Q: The target is a cation transporter from Desulfovibrio, with this sequence: MEMLSFARYVRSFIPGRVRVRHPALRKPAVASEARMRLEGMRGIQSVEVNTETGSALILYNAKELTQDELIAEGVVWARWLNTKG

The starting binder is this nanobody: EVQLVESGGGLVQAGGSLRLSCAASGRTFSIDIMGWFRQAPGKERTFVARISVGGGNTYYADSVKGRFTISRDNAKNTVYLQMNSLKPEDTAIYYCAAHDRSSSDPGFSYWGQGTQVTVSS

Computed backbone of the complex, before any changes:
């Protein structure tokens, strides 16, 4: 259930690189806040948000973050973004 | 509730050094990461450095590696940013930030009010 609530927003997912799309990320204030909150968290290497499409490209260190850890964080992030719509 | 208060900002010549402090107070038990961000005039706030509270693991933005050092005083709930070899492009408001592992708010959700650092040439 948790994986499905995050998975609906994933556009591509390979070790070290995930792209997500969420309508809330089309709002510049939300995109900026999401980037600021995520930058510097363990394993995160870069966060790029395209507000025209509402997509975020996240590069991360797959040796510091496992897929299970990333999915668990993704569920929390998806819920947070849903409150921003 | 957690409160973060930065101090130590000021005016310094290029090549100089400055040490910032961030004191955390309130319900700090579940704070597991603290970090520094900065906002230059007309720019978005960007990541500078972070330190894990439990293990002391550090991570730095490429633009400050080798010049800035983040550290923590275990006894005082205080995080420091030692800034050496300062450049005019380091001019910004510096913000302390924290992650609470027990919060339903993701990522860095606690922020200080900021301290101004101005580097003149």
């Amino acid at each position: 259930m948790e994986m499905l609530s995050f998975a609906r927003y994933v556009r591509s997912f390979i070790p070290g690189r995930v792209r997500v799309r969420h309508p809330a990320l089309r709002k510049p204030a939300v995109a900026s806040e999401a980037r600021m909150r995520l930058e510097g968290m363990r394993g995160i290497q870069s966060v790029e948000v395209n507000t025209e499409t509402g997509s975020a490209l996240i590069l991360y260190n797959a040796k510091e973050l496992t897929q299970d850890e990333l999915i668990a964080e993704g569920v929390v992030w998806a819920r947070w973004l849903n409150t921003k719509g | 509730e957690v409160q973060l208060v930065e101090s130590g900002g000021g005016l310094v010549q290029a090549g100089g050094s400055l040490r910032l402090s961030c004191a955390a107070s309130g319900r700090t038990f579940s704070i597991d990461i603290m970090g520094w961000f900065r906002q230059a005039p007309g720019k978005e706030r960007t990541f500078v450095a972070r330190i894990s509270v439990g293990g002391g693991n550090t991570y730095y933005a490429d633009s400050v590696k080798g010049r800035f050092t983040i550290s923590r005083d275990n006894a005082k709930n205080t995080v420091y940013l030692q800034m050496n070899s300062l450049k005019p492009e380091d001019t910004a408001i510096y913000y302390c930030a924290a992650h609470d592992r027990s919060s339903s708010d993701p990522g860095f959700s606690y922020w200080g009010q900021g301290t101004q650092v101005t580097v003149s040439s």

Every structure and binding outcome here comes from computational prediction rather than measurement.

With each chain numbered sequentially, what does G107W/F108Y do in the binder's CDR3?

A: Gly107 grazes target Arg37, Met41 and Trp77. Phe108 rests against target Arg37, Gly40 and Met41 and shares a backbone hydrogen bond with Arg37. The modelled interface deteriorates sharply, leaving no reliable pose. Tryptophan may crowd the loop, or tyrosine's hydroxyl may fit poorly.

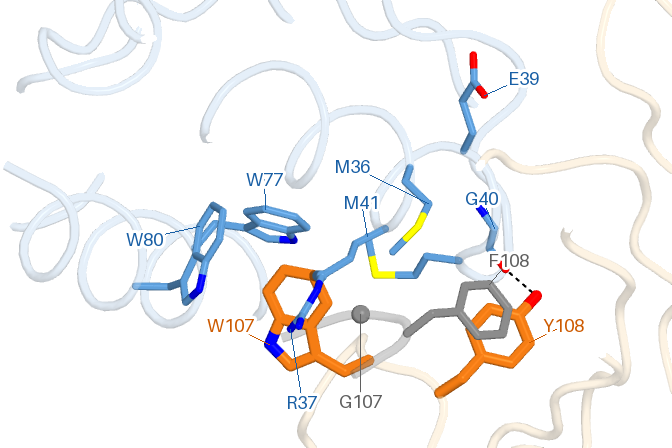
G107W/F108Y, with old side chains gray, new ones orange, and target residues including Arg37, Met41 and Trp77 blue. Here and below, any dashes link polar atoms that lie close in one sampled model; only those that persist from model to model count as bonds in the text.

Q: What about D105G/G107V?

A: Asp105 lightly touches target Arg37 and Trp80, and Gly107 also lies near Arg37. Predicted binding is greatly reduced, with no convincing placement. Shifting a glycine along the loop could change its preferred shape.

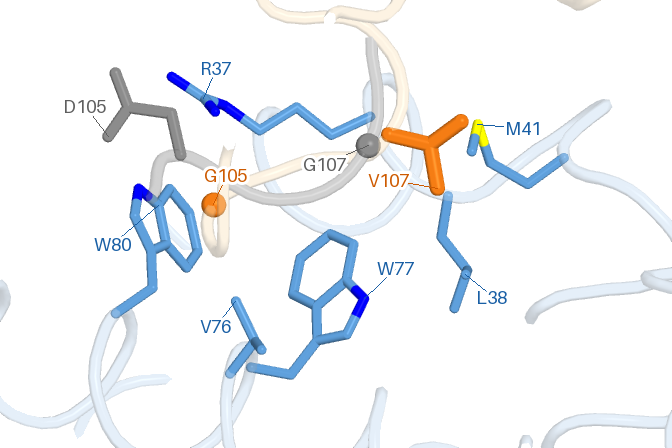
D105G/G107V overlaid on the earlier pose, near target Arg37, Trp77 and Trp80.

Q: And H99T/P106A/G107I?

A: His99 leans on target Met41. Pro106, beside Gly107, nestles against target Val76, Trp77 and Trp80, and its backbone hydrogen-bonds to Arg37. This candidate is expected to be a much weaker binder. Its pose is uncertain, but alanine would probably cover less of that hydrophobic patch than proline's ring.

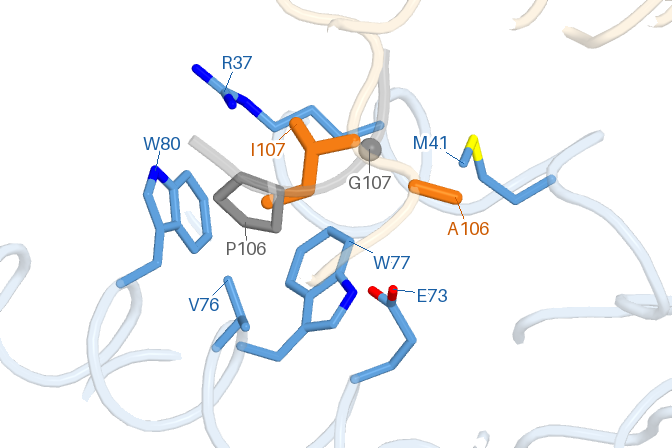
P106A/G107I overlaid on the earlier pose, near target Val76, Trp77 and Trp80.

Q: How does S109Y fare?

A: Ser109, in CDR3, just brushes target Arg37. Predicted binding is reduced. Tyrosine makes the same marginal contact, so the contacts do not explain the loss.

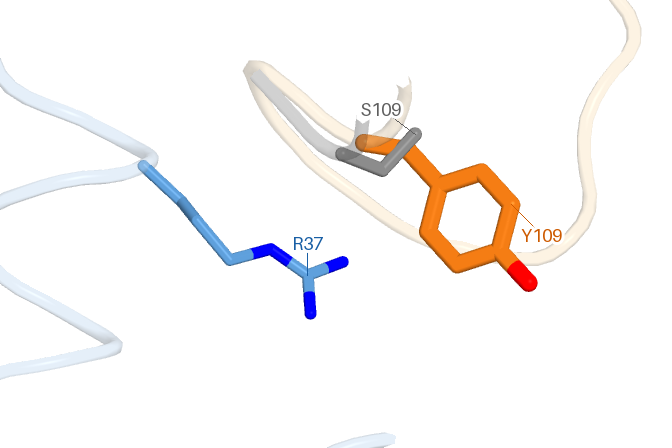
S109Y beside target Arg37.

Q: What happens with I33T/R50A/Y59T?

A: Ile33, in CDR1, lies against target Met41. In CDR2, Arg50 contacts target Gly40 and hydrogen-bonds to its backbone, while Tyr59 skims target Ile44 and Gln45. The modelled interface deteriorates severely, and no dependable pose emerges. Alanine cannot make arginine's side-chain hydrogen bond, which may contribute.

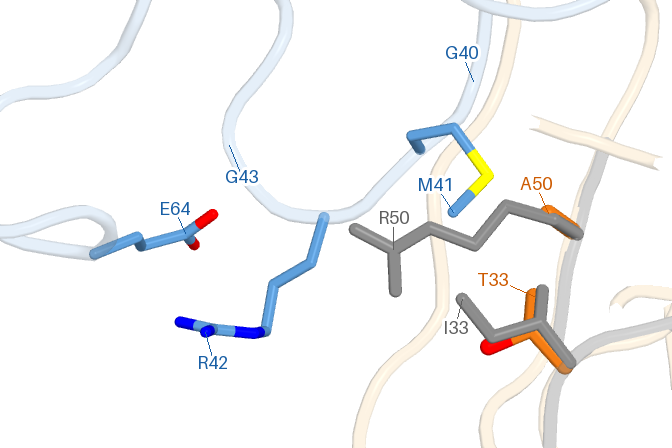
I33T/R50A overlaid on the earlier pose, near target Gly40, Met41 and Arg42.

Q: What does S52Q do?

A: Ser52, in CDR2, has no consistent target contact. Predicted binding is improved, and this candidate replaces the starting design as the incumbent. Gln52 lies against target Arg42, suggesting that its longer side chain spans a gap serine cannot.

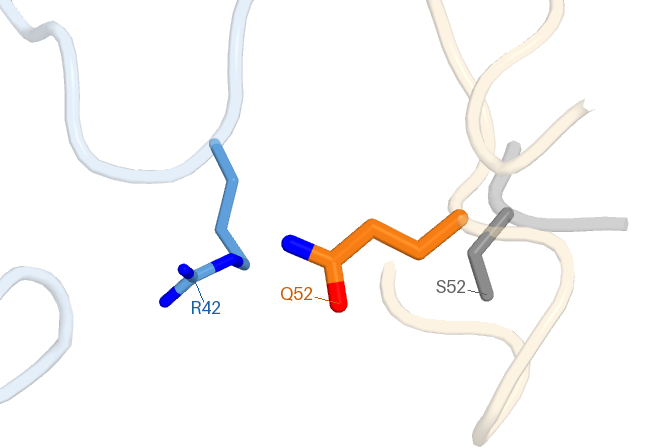
S52Q beside target Arg42.

Q: On that background, what about I33E/H99Y/S104G?

A: Ile33 and His99 both contact target Met41, and CDR3's Ser104 grazes target Val76. Predicted binding is greatly reduced. Tyr99 keeps Met41, both it and the Gly107 backbone hydrogen-bond to target Glu73, and Arg50 gains target Arg42. Glu33, however, loses Met41 and only skims Arg42. Losing nonpolar cover on the methionine may outweigh the new bonds.

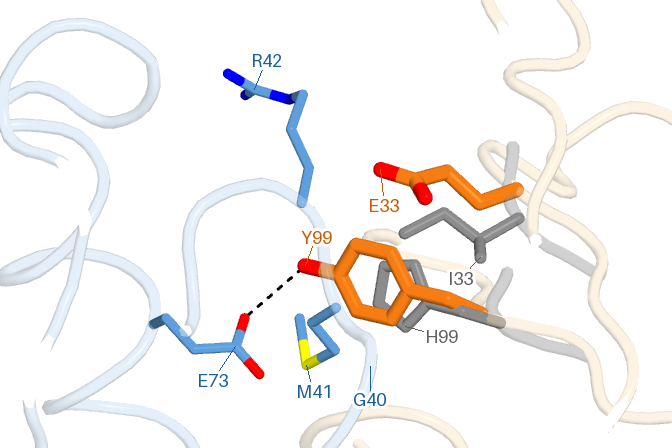
I33E/H99Y near target Met41, Arg42 and Glu73.

Q: And H99Y/G107S?

A: His99 rests on target Met41, which Gly107 also brushes. The modelled interface deteriorates badly, with no trustworthy pose. Even serine may be too much at 107, although Tyr99 could equally be responsible.

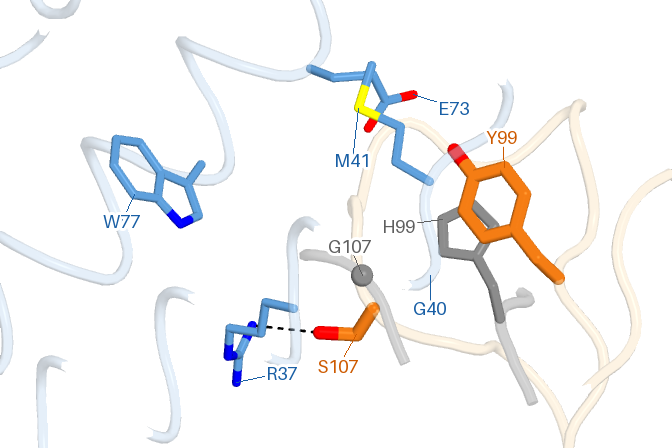
H99Y/G107S near target Arg37, Met41 and Glu73.

Q: How about Y59F/S109G?

A: Tyr59 lightly touches target Ile44 and Gln45, as Ser109 does target Arg37. This candidate is expected to be a stronger binder and becomes the incumbent. Phe59 grazes Ile44, Gly109 grazes Arg37, and binder Asp105 now settles against target Trp80. Glycine might let CDR3 adjust, but neither swap is tested alone.

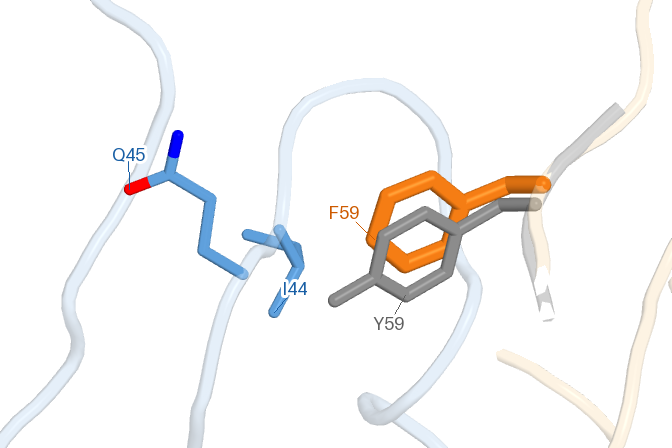
Y59F beside target Ile44 and Gln45.

Q: What comes of S104W/F108Q?

A: Ser104 now skims target Val76 and Arg79, while Phe108 covers target Arg37, Gly40 and Met41. Predicted binding is sharply reduced, and the binder cannot be placed reliably. Polar glutamine may suit the methionine poorly, or tryptophan may crowd the edge.

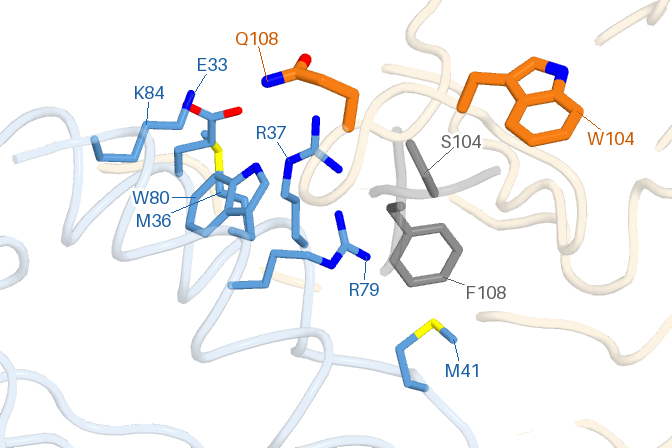
S104W/F108Q overlaid on the earlier pose, near target Arg37, Met41 and Arg79.

Q: And Q52R/S104T/P106F?

A: In the incumbent, Gln52 only brushes target Arg42, Ser104 skims target Val76 and Arg79, and Pro106 occupies the hydrophobic patch. A much weaker binder is expected, with no clear pose. Phenylalanine removes proline's backbone constraint, and Arg52 could repel target Arg42.

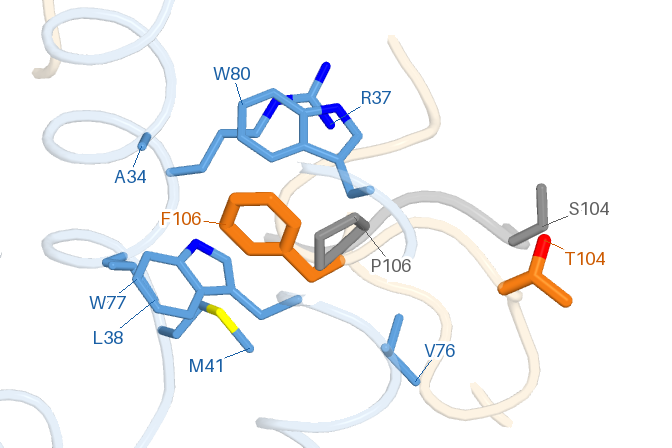
S104T/P106F near target Val76, Trp77 and Trp80.

Q: What about I33T/R50Y?

A: Ile33 contacts target Met41, and Arg50 bonds to the backbone of target Gly40. The modelled interface deteriorates greatly, leaving the pose unresolved. Tyrosine may be unable to mimic arginine's hydrogen bonding, but both Arg50 replacements come with I33T, so the cause stays ambiguous.

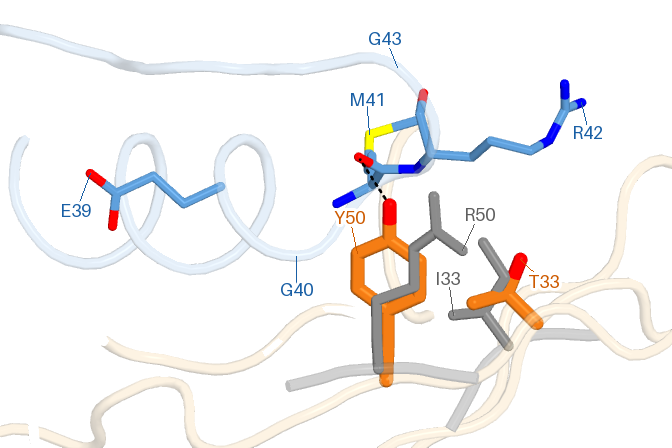
I33T/R50Y near target Gly40, Met41 and Arg42.

Q: How does I33K/P106I fare?

A: Ile33 meets target Met41, and Pro106 meets target Val76, Trp77 and Trp80. Predicted binding is heavily reduced, without a credible pose. Lysine's charge may be unwelcome beside methionine, and hydrophobicity alone may not replace proline's shape.

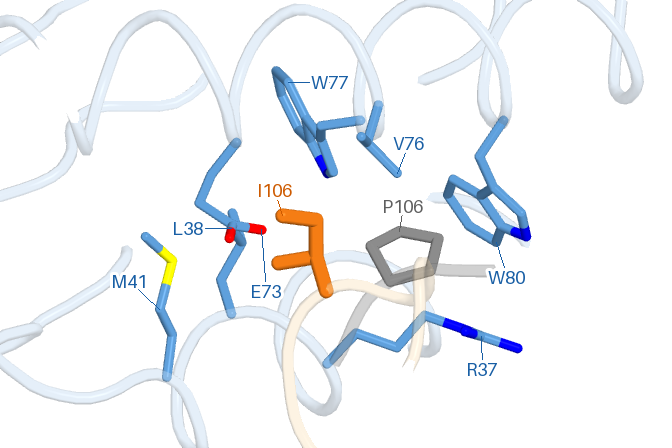
P106I near target Val76, Trp77 and Trp80.

Q: And P106L/G107D?

A: Both original residues touch target Arg37 and Trp77, the glycine only lightly. This candidate is expected to be a far weaker binder, and its placement is uncertain. Proline followed by glycine often supports a tight turn, which these swaps may disrupt.

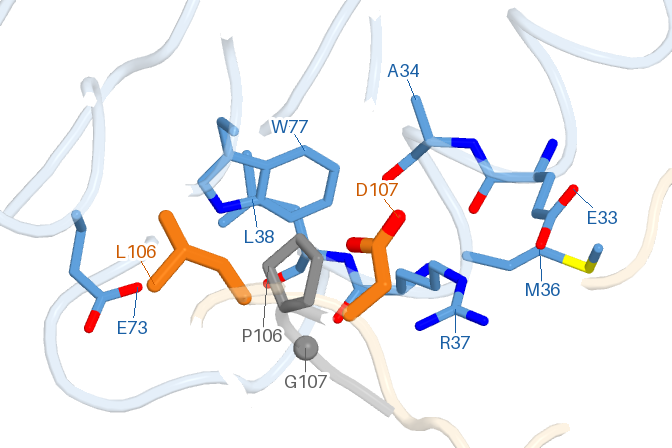
P106L/G107D overlaid on the earlier pose, near target Arg37, Glu73 and Trp77.

Q: What does S104Y/G107D do?

A: Ser104 grazes target Val76 and Arg79, and Gly107 grazes target Arg37, Met41 and Trp77. The modelled interface deteriorates drastically. No reliable pose appears even with Pro106 retained, consistent with a need for glycine at 107, though Tyr104 may also matter.

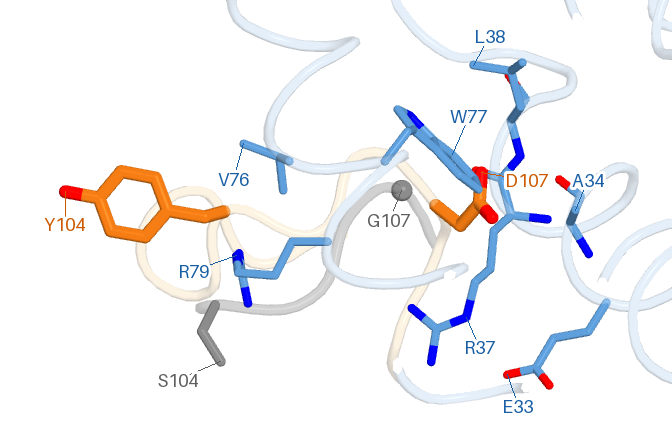
S104Y/G107D overlaid on the earlier pose, near target Arg37, Val76 and Arg79.

Q: What happens with G55D/D105E/F108I?

A: Gly55, in CDR2, has no stable target contact. Asp105 leans on target Trp80, and Phe108 on target Arg37, Gly40 and Met41. The modelled interface improves, making this the incumbent. Glu105 keeps Trp80 and adds a salt bridge to Arg37, plausibly through its extra reach. Ile108 preserves phenylalanine's contacts and backbone bond, while Asp55 remains unengaged. Binder Ile33 gains target Arg42, and framework Phe37 gains target Glu39 and Gly40, although Arg50 loses its Gly40 bond. The salt bridge may help, but no swap is isolated.

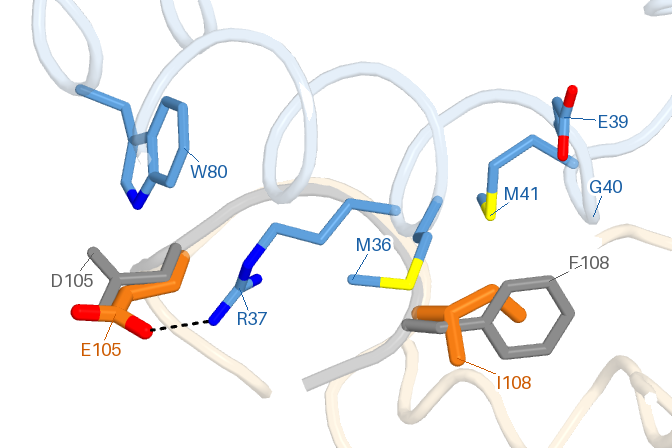
D105E/F108I near target Arg37, Met41 and Trp80.

Q: Which design is best overall?

A: This incumbent, carrying S52Q/G55D/Y59F/D105E/F108I/S109G, has a confidently modelled interface and is expected to be a much stronger binder than the start. Its sequence is: EVQLVESGGGLVQAGGSLRLSCAASGRTFSIDIMGWFRQAPGKERTFVARIQVGDGNTFYADSVKGRFTISRDNAKNTVYLQMNSLKPEDTAIYYCAAHDRSSSEPGIGYWGQGTQVTVSS

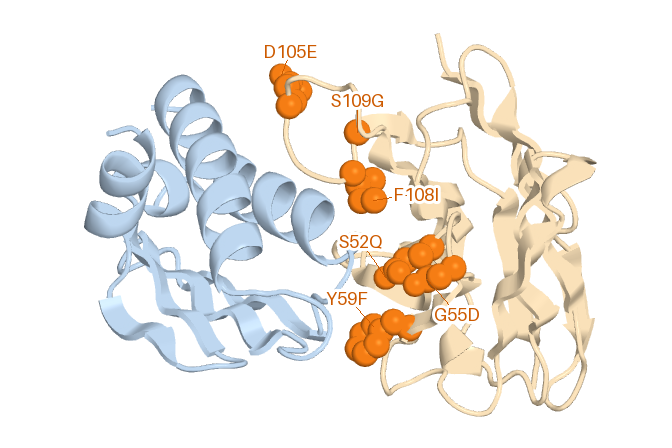
The final complex, with the target pale blue, the binder pale orange and side chains differing from the start as orange spheres.

Q: What does this target want from a binder?

A: The predictions favor nonpolar cover around target Met41, supplied by binder Ile33 and isoleucine or phenylalanine at 108, alongside His99. They also favor Pro106, followed by Gly107, against the target's helical patch of Val76, Trp77 and Trp80. Target Arg37 takes backbone hydrogen bonds from binder positions 106 and 108, plus a salt bridge from Glu105.

In CDR2, long polar side chains suit the target loop. In the final model, Arg50 hydrogen-bonds to the backbone of target Glu39, Met41 and Ile44, and Gln52 reaches target Arg42. Nearby, Asn57 bonds to target Glu64, and Phe59 rests on target Gln45.

The unchanged framework contributes too. Its Phe37, Arg45 and Trp111 surround target Met36, its Phe47 covers target Glu39 and Gly40, and its Glu44 pairs with target Ser32 and Arg35.

The predictions argue against tyrosine at binder position 109. They also disfavor replacing Pro106, Gly107, Arg50, His99 or Ser104, or putting polar or charged side chains at 33 or 108, though those warnings rest on combined swaps. They favor keeping the hydrophobic contacts and the proline-glycine pair while lengthening nearby side chains toward the target's arginines.